Changing a nanobody against a Fusarium NmrA-like protein

The target is an NmrA-like domain-containing protein from Fusarium, possibly a single domain of it: MKLVIGGSTGYLGAEVVRQALSHPLITSVVALARRETHIPKGIDTQIAQSKFKSLTCSGFKDYPQDVRSEISDADACIWLIAITPARSST

The starting nanobody, numbered sequentially along its chain: QVQLQESGGGLVQAGGSLRLSCAVSGITVNKYVVYWYRQAPGKQRELVAIIIGESLIFYADSAKGRFTISRDNTKNTVYLQMDNLKPEDTAVYYCNAQKGDDFYWGQGTQVTVSS

A model of the two together, with the target as the first chain:
Amino acid sequence: MKLVIGGSTGYLGAEVVRQALSHPLITSVVALARRETHIPKGIDTQIAQSKFKSLTCSGFKDYPQDVRSEISDADACIWLIAITPARSST
Amino acid sequence: QVQLQESGGGLVQAGGSLRLSCAVSGITVNKYVVYWYRQAPGKQRELVAIIIGESLIFYADSAKGRFTISRDNTKNTVYLQMDNLKPEDTAVYYCNAQKGDDFYWGQGTQVTVSS
């Protein structure tokens, strides 16, 4: 199962990424945030190399092609951006 | 048309339990990522729990060990069992269902925990 996790740089985002990387059903985790998402504490280097990718994006409006591709192939997307994602283009 | 309706909120004493329901119509809920959020007065809305597919579940630290998210696909309903409630759990609880660009919010159910 492939997950995309938006809003991955906060404390909660880091914990969701850590739980996802440790889950046997999850084969790929793409962390999407405005800044690079660091590998959470306690994650083995081989797991991170095989499962984890960090992408950066400035907002929800105009995803770069690489981000669009990762979202389109994901089995689920988890959005951890506080309150409600903006519907307007950015 | 899609509707998410939260129910099961109310007034409960500290240490008590409540079970929230998010009854969903217009979509098949097991195809969506379902979230429980809460918002206390004057605070930002915060995540409580997430359920994805059959068995993938995440909890915020504030919920771990006390709250349980679950789903009944025959009723198209997601639940939040809340045990050992504390006054700081007082909030409006919202469910949210999301898949791709589709996302839907319920109107919320009030939970009030008295000491």
């Amino acid at each position: 199962m492939k997950l995309v996790i938006g809003g991955s740089t906060g404390y909660l985002g880091a914990e969701v990424v850590r739980q996802a990387l440790s889950h046997p059903l999850i084969t790929s985790v793409v962390a999407l945030a405005r800044r690079e998402t660091h590998i959470p504490k306690g994650i083995d280097t081989q797991i991170a190399q095989s499962k984890f990718k960090s992408l950066t994006c400035s907002g929800f409006k105009d995803y770069p092609q690489d981000v669009r591709s990762e979202i389109s192939d994901a089995d689920a997307c988890i959005w951890l951006i506080a309150i409600t994602p903006a519907r307007s283009s950015t | 048309q899609v509707q998410l309706q939260e129910s099961g909120g109310g007034l409960v004493q500290a240490g008590g339990s409540l079970r929230l329901s998010c009854a969903v119509s217009g979509i098949t809920v097991n195809k969506y990522v379902v979230y429980w959020y809460r918002q206390a007065p004057g605070k930002q809305r915060e995540l409580v729990a997430i359920i994805i597919g059959e068995s993938l579940i995440f909890y915020a630290d504030s919920a771990k060990g006390r709250f349980t998210i679950s789903r009944d696909n025959t009723k198209n309903t997601v639940y939040l069992q809340m045990d050992n409630l504390k006054p700081e759990d007082t909030a409006v609880y919202y469910c949210n269902a999301q898949k791709g660009d589709d996302f839907y919010w319920g109107q919320g159910t009030q939970v009030t925990v008295s000491s």

All structures and effects here are computed, and none comes from a binding measurement.

Q: The binder's G100, in CDR3, has no stable contact with the target. What does G100→K do?

A: It is predicted to improve binding, and the mutant becomes the parent. The lysine only grazes the target's W79, too little to explain the gain. Replacing a flexible glycine may also steady the loop.

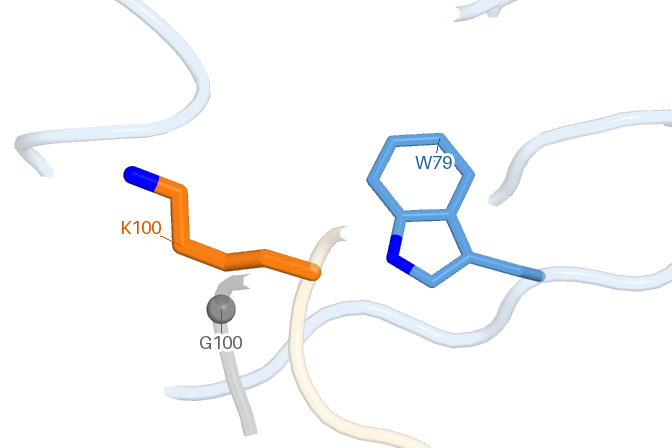
G100→K near the target's W79, with the old side chain in gray, the new one in orange and target residues in blue. These views use one predicted model apiece and draw its polar contacts as dashes; the description keeps to bonds found in a majority of the models.

Q: In CDR2, I52 rests on the target's I78, and L56 on its M1, H23 and I26. What follows from I52→L + L56→F?

A: The pair is predicted to strengthen binding, and both changes are kept. The binder shifts, putting L52 against the target's M1 and A76, and F56 against its V16, Q19, A20, I26 and I78. The ring plausibly fills this largely hydrophobic patch between helix and strand, though this mutant cannot divide the credit.

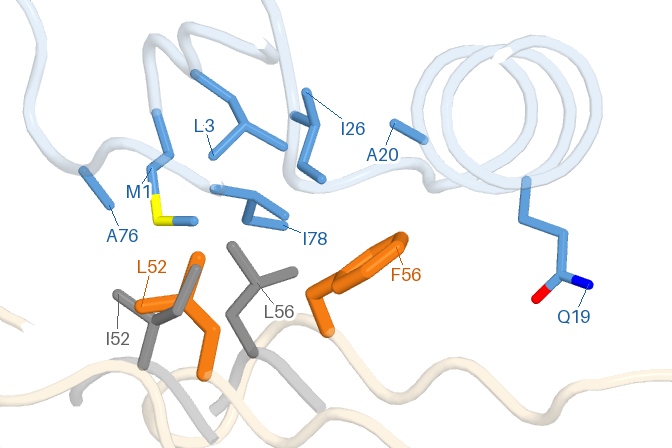
I52→L + L56→F among target residues including M1, Q19, A20, I26, A76 and I78.

Q: Neither G53 in CDR2 nor D101 in CDR3 touches the target consistently. How does G53→L + D101→L fare?

A: Binding is predicted to improve, making this the new parent. L53 reaches the target's M1, and L101 settles against its Y63, I71 and W79. The binder's Q98 also gains contact with the target's C77 and a hydrogen bond to the W79 backbone. The leucines probably cover nonpolar surface that glycine and aspartate could not use.

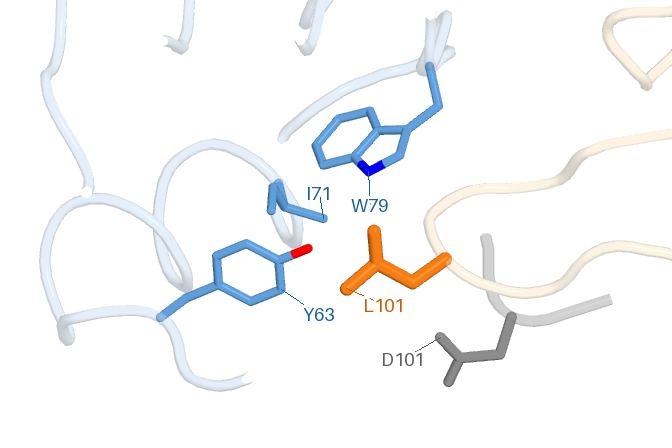
D101→L with the target's Y63, I71 and W79.

Q: The binder's L52 lies against the target's M1 and A76, while F58, also in CDR2, spans the target's L12, E15, V16 and Q19. What about L52→V + F58→W?

A: This mutant is predicted to weaken binding greatly, so the parent stays. In a shifted pose, V52 touches the target's M1 and I78, W58 keeps only L12 and V16, and the binder's V33 and F56 both leave I78. Tryptophan may be too bulky beside the helix, but the shorter valine could also be responsible.

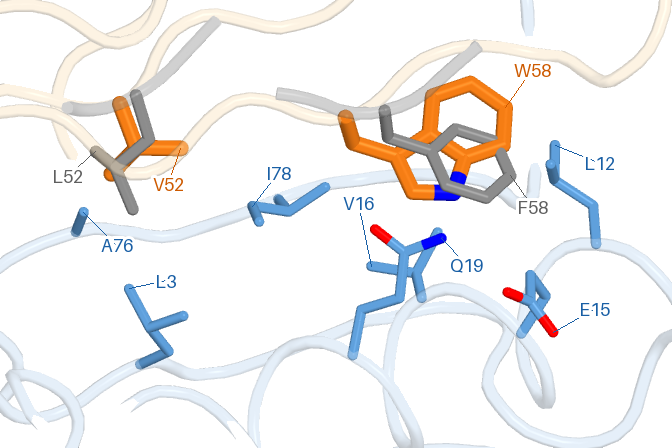
L52→V + F58→W with target residues including L12, E15, V16, Q19, A76 and I78.

Q: I50, in CDR2, sits on the target's I78. What happens with I50→K?

A: The change is predicted to impair binding severely and is dropped. No reliable pose emerges, so there are no new contacts to interpret. A likely cause is the cost of burying a charge against a hydrophobic strand.

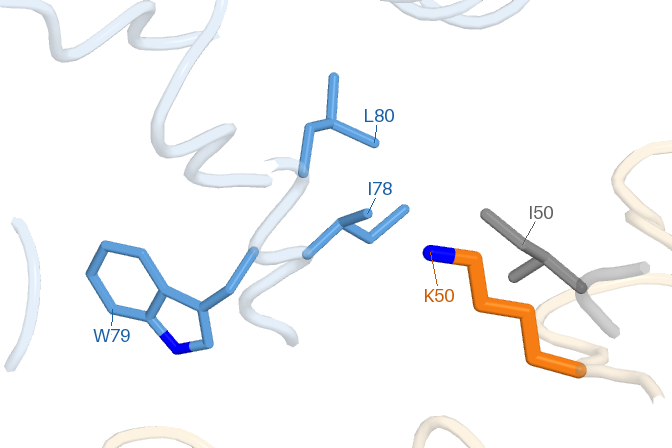
I50→K near the target's I78, W79 and L80.

Q: Y35, in CDR1, leans on the target's I78 and hydrogen-bonds to its W79 backbone. The binder's F58 still lies along the helix. What is the effect of Y35→L + F58→Y?

A: Together they are predicted to weaken binding, and neither is kept. Y58 has the same partners as the phenylalanine, whereas L35 loses the hydrogen bond and hardly reaches I78. The pose moves, and the binder's Y37 bonds to the target's I81 backbone. Losing the hydroxyl at 35 is the likelier cause, although an effect at 58 cannot be excluded.

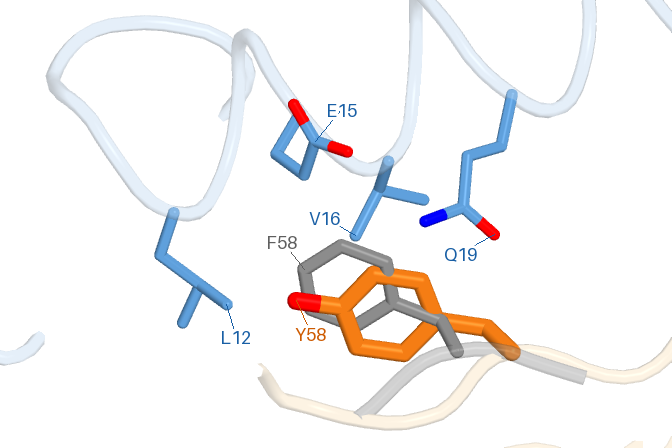
F58→Y with the target's L12, E15, V16 and Q19.

Q: With the binder's Y35 again engaging the target's I78 and W79, what does Y35→P do alone?

A: It is predicted to weaken binding sharply, and tyrosine stays. Proline makes no lasting contact and the binder shifts. Its Y37 takes over the bond to the W79 backbone, but its S55 and D61 lose hydrogen bonds to the target's H23 and Y11. Like leucine, proline has no hydroxyl to offer, and it may also distort the nanobody's own strand.

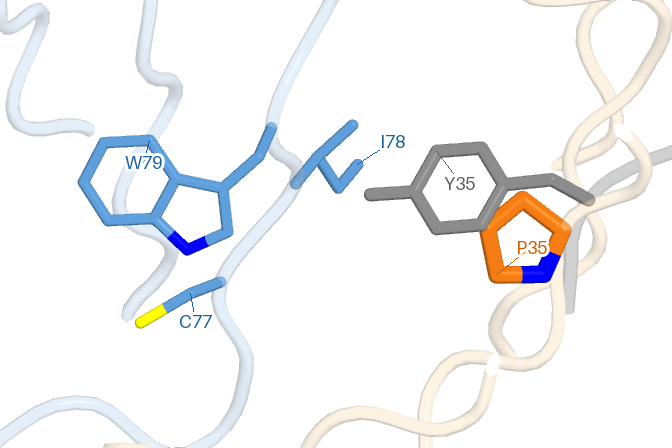
Y35→P beside the target's C77, I78 and W79.

Q: The binder's F56 contacts the target's Q19, A20, H23, I26 and I78. What comes of returning to leucine with F56→L?

A: The reversal is predicted to impair binding, so F56 remains. Leucine holds on to Q19 and H23 but loses A20, I26 and I78. This isolates a contribution from position 56, where the larger ring seems needed to span helix and strand.

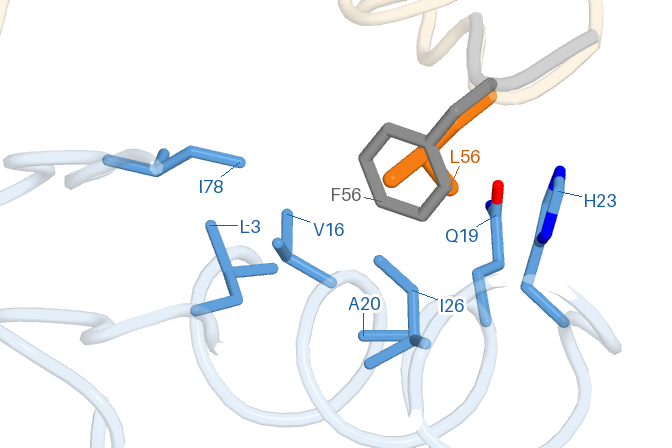
F56→L with target residues including Q19, A20, H23, I26 and I78.

Q: The binder's L101 nestles against the target's Y63, I71 and W79. How does L101→M compare?

A: Methionine is predicted to weaken binding and is not adopted. It retains Y63 and W79 but misses I71. Both side chains are nonpolar, so leucine's branched shape probably fits better.

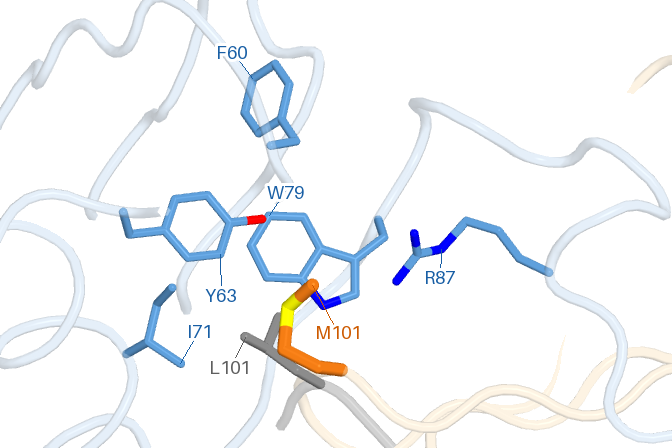
L101→M with the target's F60, Y63, I71, W79 and R87.

Q: And what does L101→S do at that same patch of Y63, I71 and W79?

A: Here binding is predicted to weaken, and leucine stays. Serine keeps no regular contact, and as the pose shifts, the binder's V33 and Q98 come off the target's I78 and C77. A small polar side chain presumably leaves the hydrophobic patch uncovered.

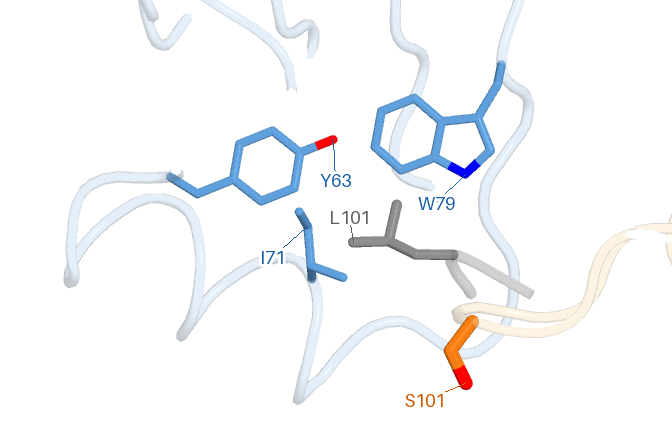
L101→S with the target's Y63, I71 and W79.

Q: In CDR3, Q98 touches the target's C77 and hydrogen-bonds to its W79 backbone, while K100 now bonds to its S72 backbone. What results from Q98→E + K100→G?

A: The combination is predicted to impair binding and is set aside. E98 rests on W79 without the hydrogen bond, and G100 bonds through its backbone to W79 instead of reaching S72. Unlike glutamine and lysine, neither new residue has a side chain that normally donates hydrogen bonds, which may matter beside a backbone. The result agrees with the earlier gain from G100→K, but does not separate the two changes.

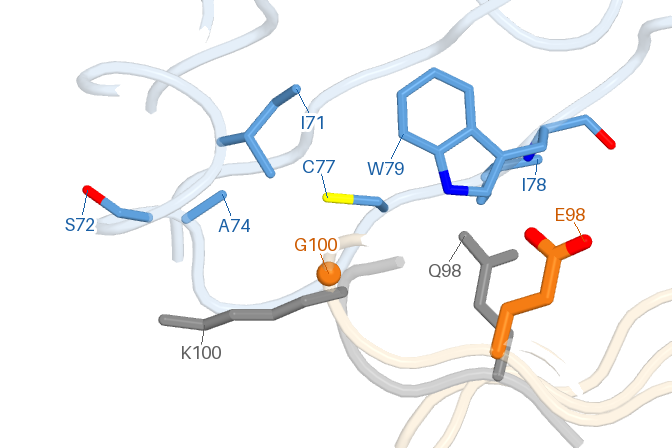
Q98→E + K100→G with target residues including S72, C77, I78 and W79.

Q: The binder's F58 covers the target's L12, E15, V16 and Q19. What does F58→V bring?

A: Valine is predicted to strengthen binding, and this mutant becomes the parent. V58 touches only L12 and V16, but the binder's L52 and F56 now reach the target's L3, and F56 also meets V16. Other contacts disappear, including those of the binder's Y35 and I50 with I78. A smaller residue may let its CDR2 neighbours seat better, which would also fit the results for the mutants carrying tryptophan or tyrosine here.

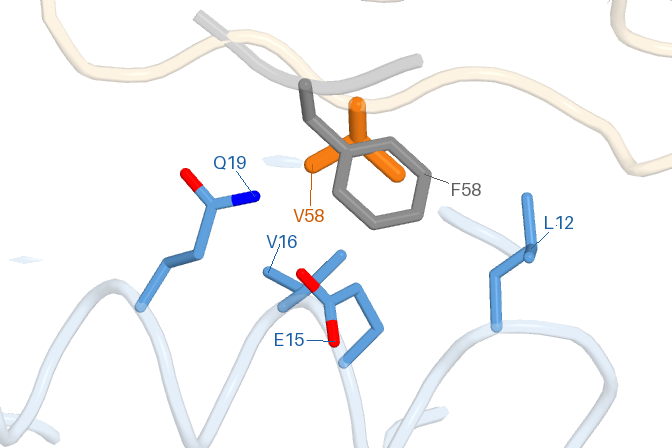
F58→V with the target's L12, E15, V16 and Q19.

Q: N30, in CDR1, has no persistent target contact, and S55, in CDR2, hydrogen-bonds to the target's H23. What do we get from N30→D + S55→D?

A: This pair is predicted to weaken binding and is not carried forward. D30 remains out of contact, while D55 keeps the bond to H23 and also presses against it. Farther off, the binder's Q98 loses its bond to the W79 backbone. That loss may matter, but the local contacts do not explain the result.

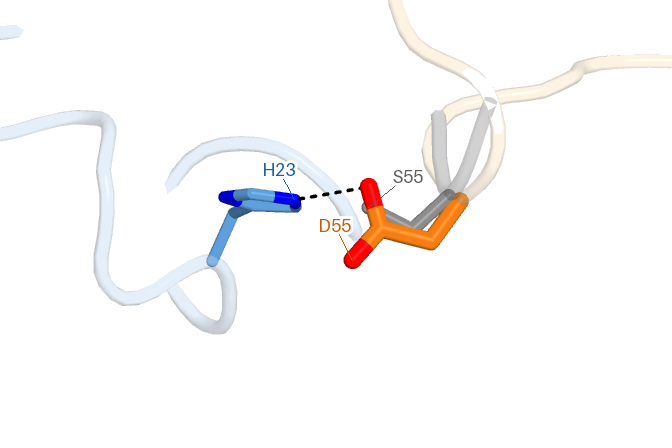
S55→D beside the target's H23.

Q: I57, in CDR2, hydrogen-bonds through its backbone to the target's Q19. What does I57→T do?

A: The change is predicted to impair binding, so isoleucine is retained. T57 keeps the bond, but the binder's D61 loses its backbone bond to the target's Y11, and its F103 and W105 leave the target's I83 and P85. Isoleucine may help support the shape of CDR2, though the contacts give no clear reason.

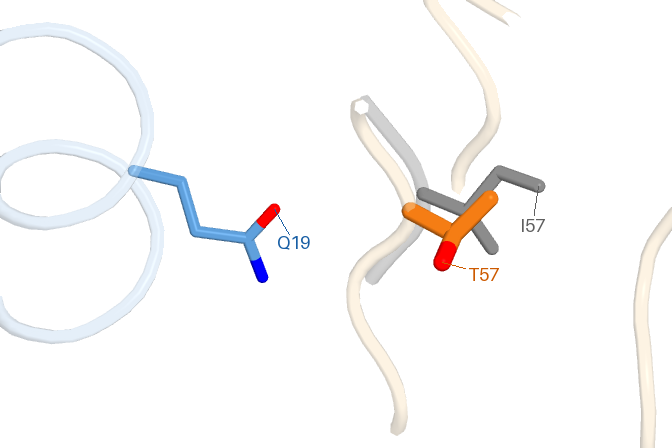
I57→T beside the target's Q19.

Q: The binder's S55 and I57 bond to the target's H23 and Q19, respectively. How does S55→D + I57→T turn out?

A: Binding is predicted to weaken, leaving the parent in place. Both bonds survive, but the binder's Q98 gives up the target's C77 and W79, which K100 picks up instead. Since I57→T alone is unfavorable, it may account for the result, and the aspartate does not rescue it.

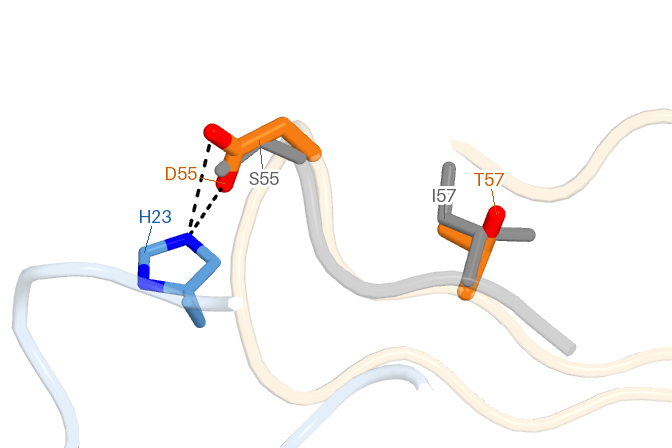
S55→D + I57→T with the target's H23.

Q: The binder's Y35 bonds to the target's W79 backbone, and its L101 packs against Y63, I71 and W79. What is the effect of Y35→T + L101→Q?

A: The mutant is predicted to impair binding heavily and is discarded. Neither new residue holds a contact. The binder's Y37 bonds to the W79 backbone, but Q98 and K100 lose their bonds to the target. Threonine is probably too short to stand in for tyrosine, and glutamine too polar to replace leucine, though their shares of the loss are unknown.

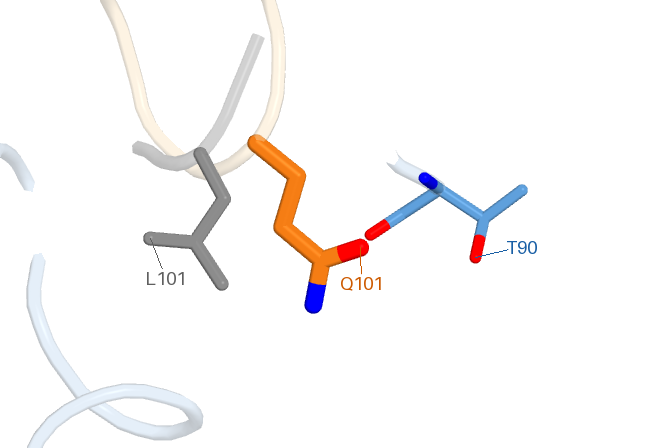
L101→Q with the target's T90, the old binder being laid onto the new pose.

Q: E54, in CDR2, makes no sustained contact, and its neighbour S55 bonds to the target's H23. What about E54→P + S55→D?

A: The pair is predicted to leave binding essentially unchanged, and the parent is kept. P54 stays clear of the target, while D55 bonds to and leans on H23. Aspartate thus seems tolerable at 55, at least beside proline. The distant contacts lost with I57→T are lost here too, so they are unlikely to explain that earlier result by themselves.

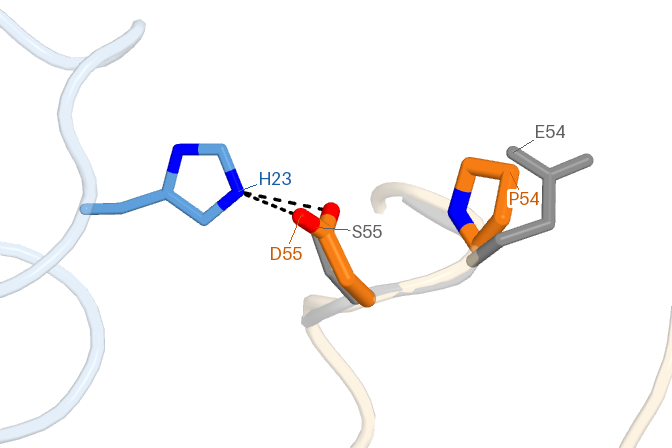
E54→P + S55→D with the target's H23.

The best design overall carries I52→L + G53→L + L56→F + F58→V + G100→K + D101→L. It has a confidently modelled interface and is predicted to bind much more strongly than the starting nanobody.

Its sequence is: QVQLQESGGGLVQAGGSLRLSCAVSGITVNKYVVYWYRQAPGKQRELVAIILLESFIVYADSAKGRFTISRDNTKNTVYLQMDNLKPEDTAVYYCNAQKKLDFYWGQGTQVTVSS

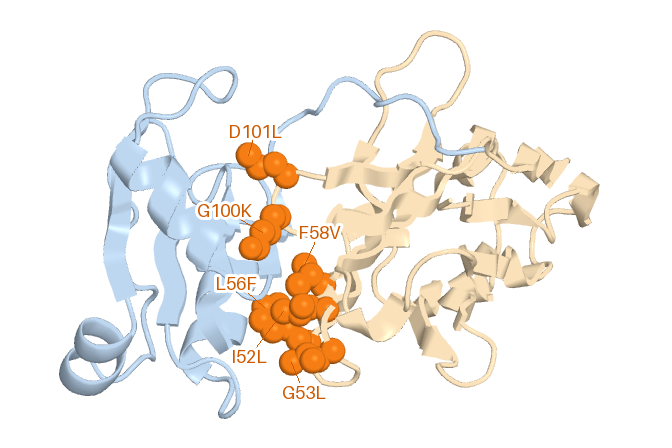
The final complex, with the target in pale blue, the binder in pale orange and the side chains that differ from the start as orange spheres.

What the predictions favor against this target is well-fitted hydrophobic packing, supported by hydrogen bonds to the target's backbone. In CDR2, they favor phenylalanine at 56, bridging the target's helix at V16, Q19 and A20 to its L3, I26 and I78. Beside it, a compact valine at 58 suits the target's L12 and V16 better than phenylalanine does. The binder's L52 and L53 finally rest on the target's L3 and I78, and on its H23, respectively, but neither is tested alone. In CDR3, leucine at 101 is preferred for the target's Y63, I71 and W79.

The favored polar partners are the binder's Y35 and Q98 for the target's W79 backbone, and its K100 for the S72 backbone, although Q98 is changed only as part of a pair. The binder's S55 and I57 add bonds to the target's H23 and Q19.

The predictions argue against lysine at binder position 50, replacing the tyrosine at 35, shrinking 56 to leucine, threonine at 57, and methionine or a polar residue at 101. They give no support to larger rings at 58, where the best side chain tried is the smallest.